Q: The target is a cyclophilin TM1367-like domain-containing protein from Candidatus Bathyarchaeota.

Target sequence: MAEGEFVRFLAPRSIDAIIRKLPVEGRAALYKEEVYFEIPVRLGKEKAKSTLEEGTIAFWPMGSALCIFFGKSQPYSPVNILGKITKNLKIFKKVKSGDTIKVELIS

Starting nanobody, numbered sequentially: QVQLQESGGGLVQPGGSLRLSCAASGFTDVPLPMRWYRQAPGEEREFVAFISARSIVINYADSVKGRFTISRDNGKNTLYLQMNSLKPEDTAVYFCVAFGLFIPASWGQGTQVTVSS

Here is the predicted structure of the unmutated complex.
Amino acid sequence: MAEGEFVRFLAPRSIDAIIRKLPVEGRAALYKEEVYFEIPVRLGKEKAKSTLEEGTIAFWPMGSALCIFFGKSQPYSPVNILGKITKNLKIFKKVKSGDTIKVELIS
Amino acid sequence: QVQLQESGGGLVQPGGSLRLSCAASGFTDVPLPMRWYRQAPGEEREFVAFISARSIVINYADSVKGRFTISRDNGKNTLYLQMNSLKPEDTAVYFCVAFGLFIPASWGQGTQVTVSS
């Protein structure tokens, strides 16, 4: 289990919309050191970038997917930066394509 | 690299129907989000419809909402556009597009739809 933080001022519209839909789950797609999965949220670009730091949590508008970047690989398609993984980033190295990923708020 | 080929275009009378297909081939282990665009002569390309990789999110341009239906069959790697109640304003070349997070968008070559009496 990993933990992360959203930083609302990075992408306030994207974050607000995603939080309204939590909990969400989806089937992982894996590429190099990135995992992403589709969520039922429609959003446009919001301060979108293609150069990311390790540990970034992002939303891919063109594919309606949450993304976790846990290495050095960079997306070709711009993504909305939402925040970062704060605990147990290494667990994403064990994720396989097709695994179920569930995201929920911590209370 | 994903390769896309549209088919199903043609000449149809106003009020008629057509079903466009977009066959995807090439290296892809994971379904990709896809869109239909169209372009009339002398105009810019116009968004028509979007379907997410697992069909959870679907979206239409206002001009086609209620008349067009986007769908996909991931077992056949095929995207569809069912076009009903066609109007002369729908006359255009229709393109399918597949989007990757880590690769550039892949475009088909287009299929002509002509709506004329």

A: The structures and outcomes that follow are a model's predictions, and none has been verified by measurement.

Q: The first variant makes S52T, A53G and I103L. Binder S52 and the backbone of A53 hydrogen-bond to target E38, while I103 grazes target Y76. What would you expect?

A: Stronger binding, probably. Both hydrogen bonds persist, and binder F50 gains contact with target M62, though I56 loses its backbone bond to E38. The contacts don't explain the gain. This variant becomes the reference.

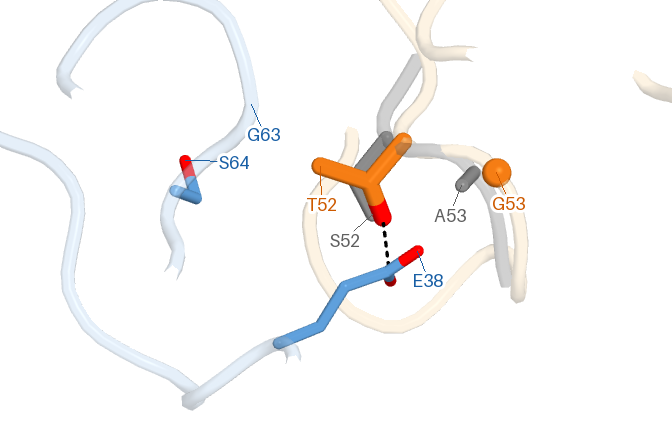
S52T and A53G beside target E38, G63 and S64, with old side chains gray, new ones orange and target residues blue. Only one of the repeated predictions is pictured each time, with dashes for its possible hydrogen bonds; the text goes by what most predictions agree on, which may be fewer bonds.

Q: Binder I56 lies against target E38 and P40, and N59 against target R42. Would binding suffer with I56V and N59D?

A: No, it is predicted to improve. V56 also reaches target I39, and D59 forms a salt bridge with R42. Pairing that positive charge plausibly helps, though neither substitution is tested alone. Both carry forward.

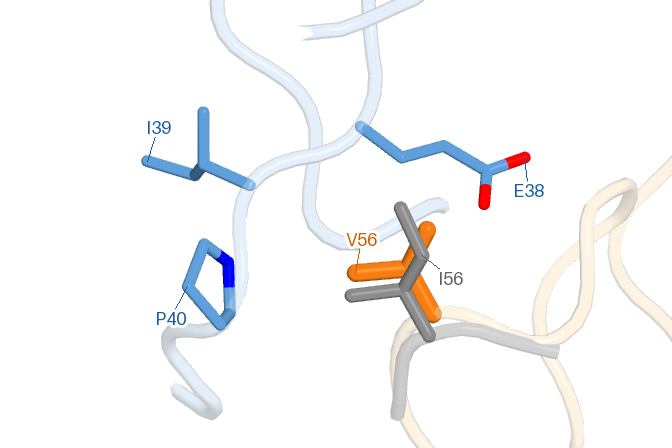
I56V with target E38, I39 and P40.

Q: Binder V30 touches target A29, and F102 rests on target Y31, E34 and S73 through P75. How should V30L with F102K rank?

A: Below the reference, in the model. L30 still touches A29. K102 gains a salt bridge to E34 and a hydrogen bond to the Q74 backbone, but these may not repay putting a charge against Y31 and P75.

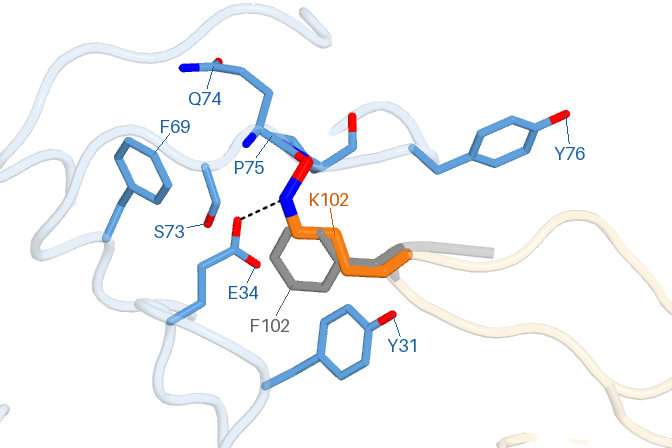
F102K among target Y31, E34, Q74 and P75.

Q: Binder S55 only brushes target E38, and G100 target W60 and S77. Is the nanobody a worse binder after S55P and G100F?

A: Yes, it is predicted to be far worse, with no reliable bound arrangement. Proline may distort the CDR2 loop, or a rigid ring may not fit at 100, but the two cannot be separated.

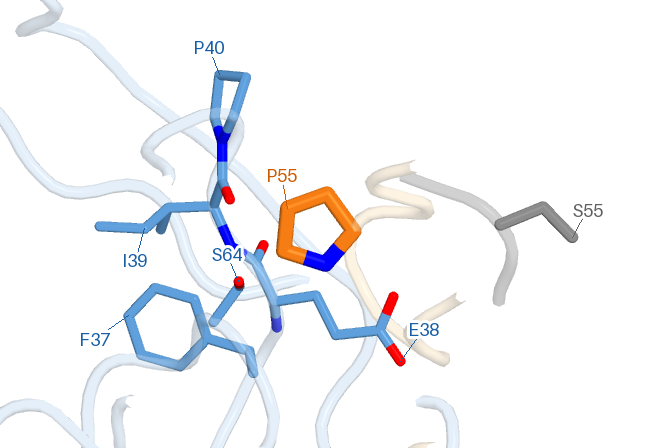
S55P laid onto the reference pose, near target E38, I39 and P40.

Q: Binder V30 touches target A29, R54 target R27 and E38, F99 target M62, and F102 the target patch around Y31 and P75. Which way does affinity move with V30H, R54Y, F99Y and F102L?

A: Upward, by prediction. H30 hydrogen-bonds to target Y36, Y99 adds target W60, and L102 adds target K32. Y54 keeps its predecessor's contacts without placing a positive charge beside R27. Any of these could contribute, and all four enter the reference.

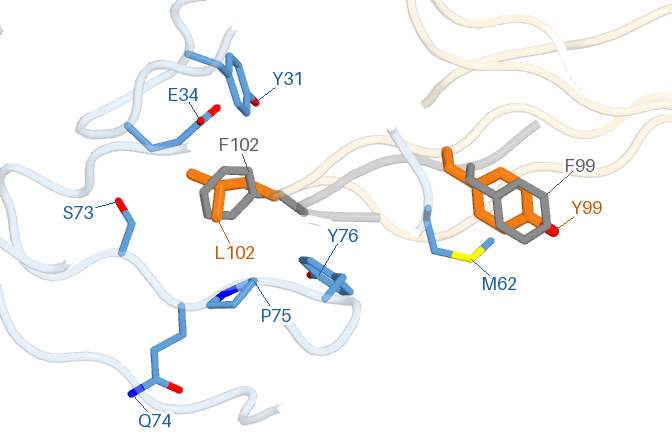
F102L and F99Y with target Y31, E34, M62 and P75.

Q: Binder H30 bonds to target Y36, which P31 grazes, and R35 bonds to the backbone of target M62. What would you expect from H30F, P31V and R35L?

A: Much weaker binding, likely. Neither F30 nor V31 holds a steady contact, and L35 hardly reaches M62. These nonpolar side chains cannot replace the hydrogen bonds, which may loosen CDR1.

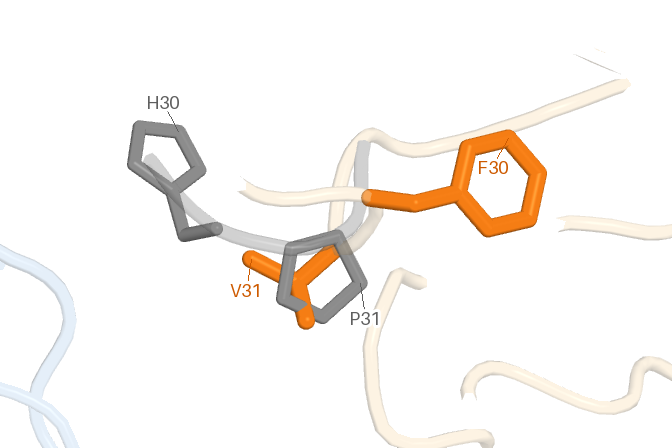
H30F and P31V, with the old binder laid onto the new pose and no target residue close enough to draw.

Q: Binder Y54 lies on target R27 and E38, V57 on target R42 and S64, and P104 on target Y76. L101 nestles among target E34, Y36, W60, C67, F69 and P75. Would binding suffer with Y54K, V57M, L101W and P104L?

A: Yes, severely, the model suggests, and it finds no convincing pose. Tryptophan may overfill the pocket at 101, and lysine could repel R27, but four simultaneous substitutions leave the cause open.

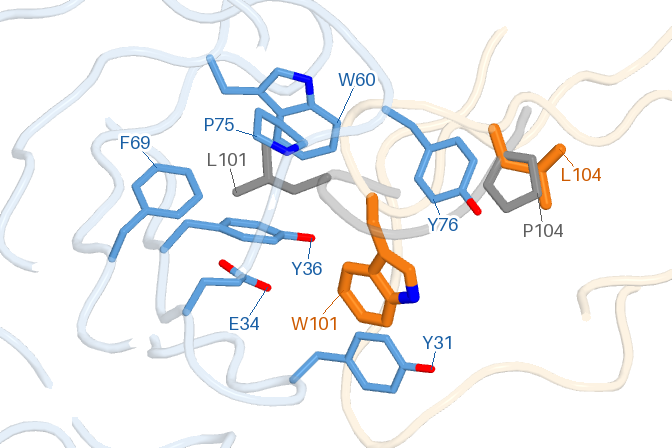
L101W and P104L laid onto the reference pose, near target Y36, W60, F69 and Y76.

Q: The backbone of binder D29 bonds to target S97, and Y54 lies on target R27 and E38. Where should D29L with Y54F rank?

A: Below the reference, as computed. L29 touches target Y31 but gives up the S97 bond, and binder R35 loses its bond to target M62. F54 keeps the tyrosine's contacts, so the cost may lie in CDR1, though the missing hydroxyl could matter too.

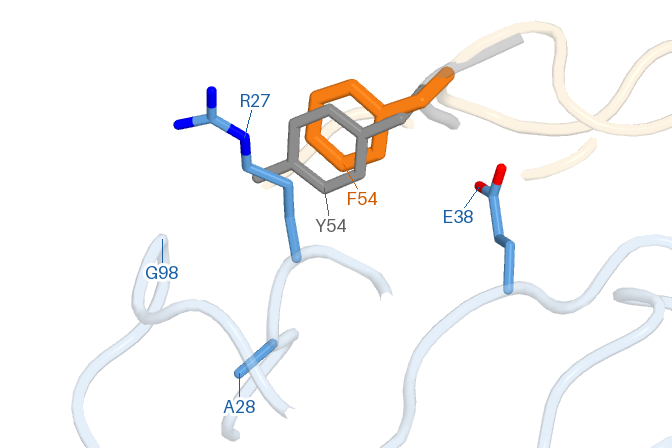
Y54F beside target R27, A28 and E38.

Q: Binder R35 bonds to target M62, F50 covers target R42, M62 and G63, and V56 meets target E38 through P40. Do R35S, F50I and V56F make a worse binder?

A: Yes, a much worse one by prediction. S35 has no stable contact and I50 retains only M62, while F56 keeps the valine's partners. Shrinking two side chains probably leaves the surface around M62 poorly covered.

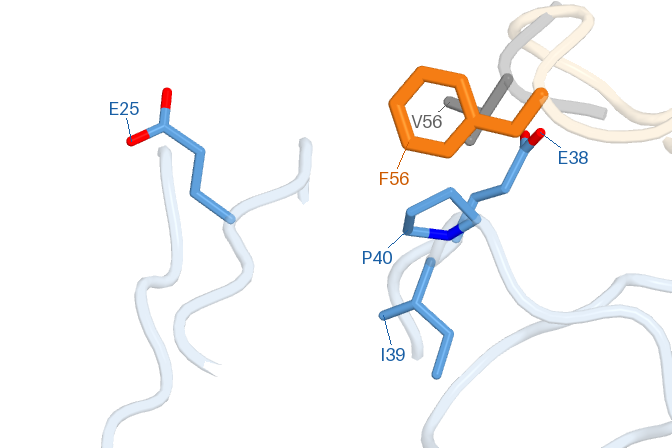
V56F with target E25, E38, I39 and P40.

Q: H30V, T52S, Y54R and L102F restore starting residues. Binder H30 bonds to target Y36, T52 and Y54 to target E38, and L102 touches target Y31, K32, E34 and P75. Which way does affinity go?

A: Downward, in the model. The E38 bonds survive, but V30 loses Y36, F102 trades K32 for target Q74, and binder L101 loses target E34 and C67. Weaker packing around Y36 and the 101 pocket may be responsible.

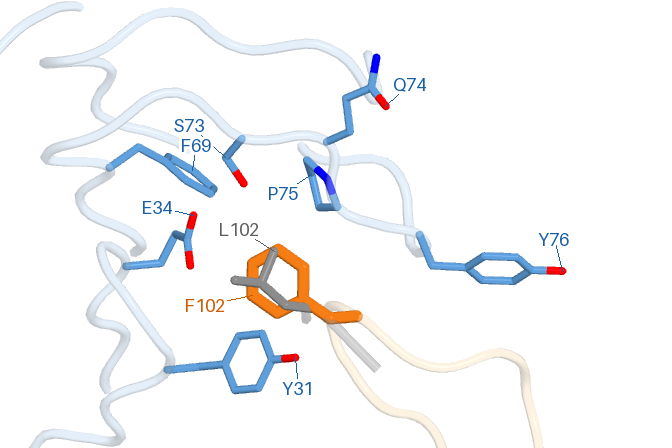
L102F among target Y31, E34, Q74 and P75.

Q: Binder Y54 lies on target R27 and E38, D59 pairs with target R42, and Y99 touches target W60 and M62. What would you expect from Y54V, D59E and Y99T?

A: Weaker binding, likely. E59 preserves the salt bridge, but V54 no longer reaches R27, nor T99 W60. Losing the broad surfaces of two aromatic rings is a reasonable explanation.

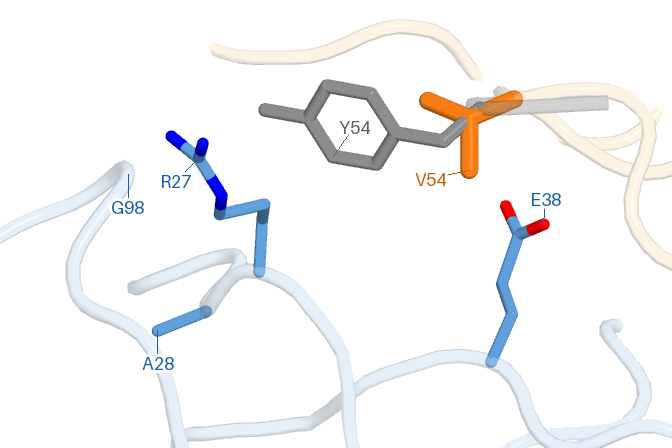
Y54V beside target R27, A28 and E38.

Q: Binder V56 meets target E38 through P40, D59 pairs with target R42, and L102 sits by target Y31 and K32. Would V56I, D59N and L102F hurt binding?

A: Yes, it is predicted to suffer. I56 loses target I39, F102 exchanges K32 for target F69, and N59 offers R42 a hydrogen bond instead of a salt bridge. That again suggests, without isolating it, the value of an acid at 59.

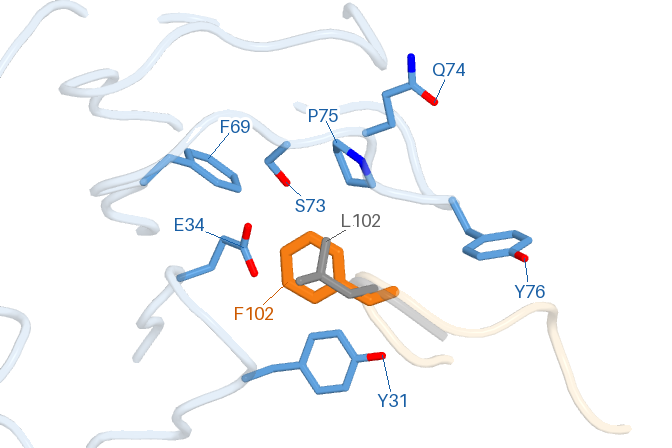
L102F with target Y31, E34, F69 and P75.

Q: Binder H30 bonds to target Y36, L32 skims it, and R35 and F50 both contact target M62. How should H30Y, L32I, R35L and F50Q rank?

A: Far below the reference, by prediction. Y30 adds target Y31 but loses the hydrogen bond, and I32 changes little. L35 touches M62 without bonding, and Q50 scarcely reaches it. Every variant replacing R35 has fared very badly, though always with other substitutions.

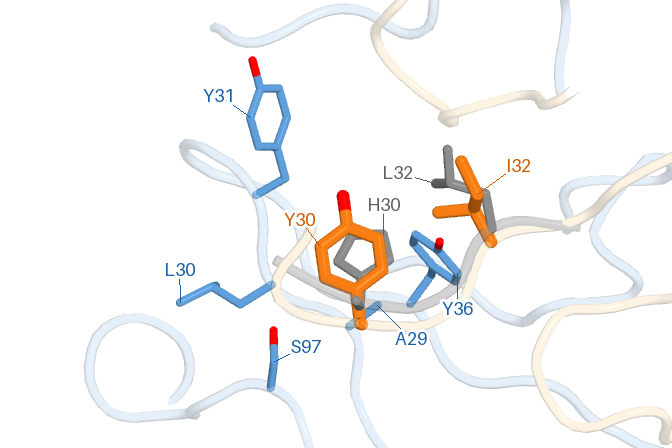
H30Y and L32I near target A29, Y31 and Y36.

Q: Binder L101 fills the pocket by target W60 and bonds backbone to backbone with target Y76, on which P104 rests. Is the nanobody worse after L101Y and P104W?

A: Yes, its computed binding is much worse. Y101 bonds to target E34 and S77 but loses target F69, P75 and the Y76 bond, while W104 finds no lasting partner. The larger rings probably unseat CDR3.

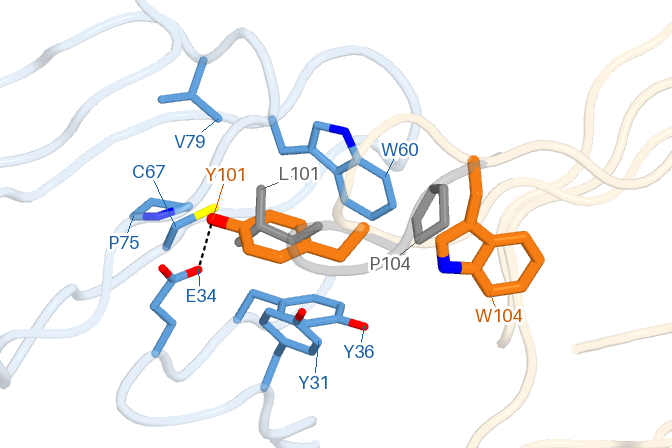
L101Y and P104W with target E34, Y36, W60 and P75.

Q: Binder Y54 lies on target R27, L102 by target K32, and L103 on target Y31. Where does affinity move with Y54R, L102F and L103E?

A: Downward, as modelled. R54 returns a positive charge to R27's vicinity, F102 loses K32, and E103 leaves Y31 and merely grazes target Y76. Each could cost something, and all three returns to F102 have accompanied a decline.

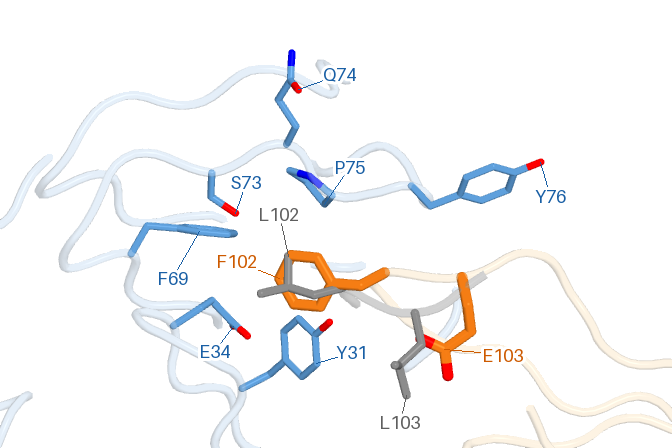
L102F and L103E near target Y31, P75 and Y76.

Q: Binder Y99 touches target W60 and M62, G100 brushes W60, and A105 has no steady partner. What would you expect from Y99F, G100L and A105E?

A: Stronger binding, probably. F99 keeps both contacts, while L100 and E105 touch the target only lightly. Binder L101 regains a backbone bond to target S77, but so it does in several weaker variants, and R35 loses its bond to M62. The contacts leave the gain unexplained. This is the new reference.

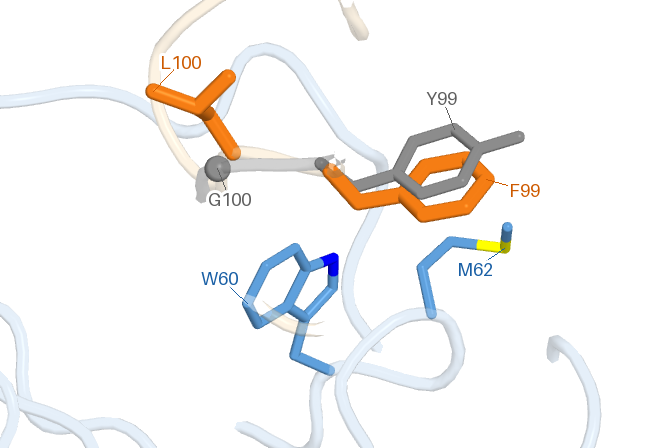
Y99F and G100L beside target W60 and M62.

Q: Binder S55 grazes target E38, L101 fills its pocket, and P104 rests on target Y76. Would binding suffer with S55N, L101N and P104K?

A: Yes, the model expects it to. N55 and K104 keep similar contacts. N101 hydrogen-bonds to target E34 and W60 but loses target Y36, C67, F69 and P75. Polar bonds seem a poor exchange for filling a largely hydrophobic pocket.

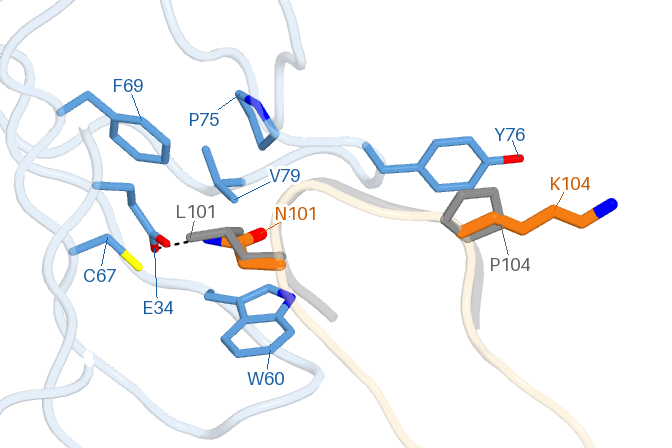
L101N and P104K among target E34, W60, F69 and Y76.

Q: Which design comes out best?

A: The reference that gained Y99F, G100L and A105E. It is predicted to bind far better than the start, with a confidently modelled interface.

Its sequence: QVQLQESGGGLVQPGGSLRLSCAASGFTDHPLPMRWYRQAPGEEREFVAFITGYSVVIDYADSVKGRFTISRDNGKNTLYLQMNSLKPEDTAVYFCVAFLLLLPESWGQGTQVTVSS

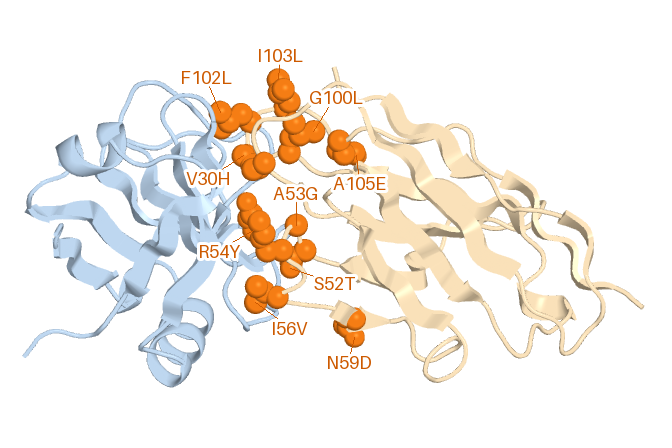
The final complex, with the target pale blue, the binder pale orange and side chains that differ from the start as orange spheres.

Q: What does this target want from a binder?

A: The predictions favor leucine at binder 101, filling the pocket of target Y36, W60, C67 and F69 while its backbone pairs with Y76 and S77. Around it they favor leucine at 102 against target Y31 and K32, proline at 104 on Y76, and an aromatic ring at 99 over W60 and M62.

In CDR2, they favor hydrogen bonds from binder 52 through 54 to target E38, tyrosine at 54 against target R27, valine at 56, and aspartate at 59 opposite target R42. Binder F50 and R35 cover target M62, with R35 worth keeping despite its nearness to R42, and histidine at 30 suits target Y36.

They disfavor bulky rings or a polar residue at binder 101, positive charge at 54 or 102, and smaller side chains at 35 and 50. Since the substitutions all come in groups, each preference remains an inference.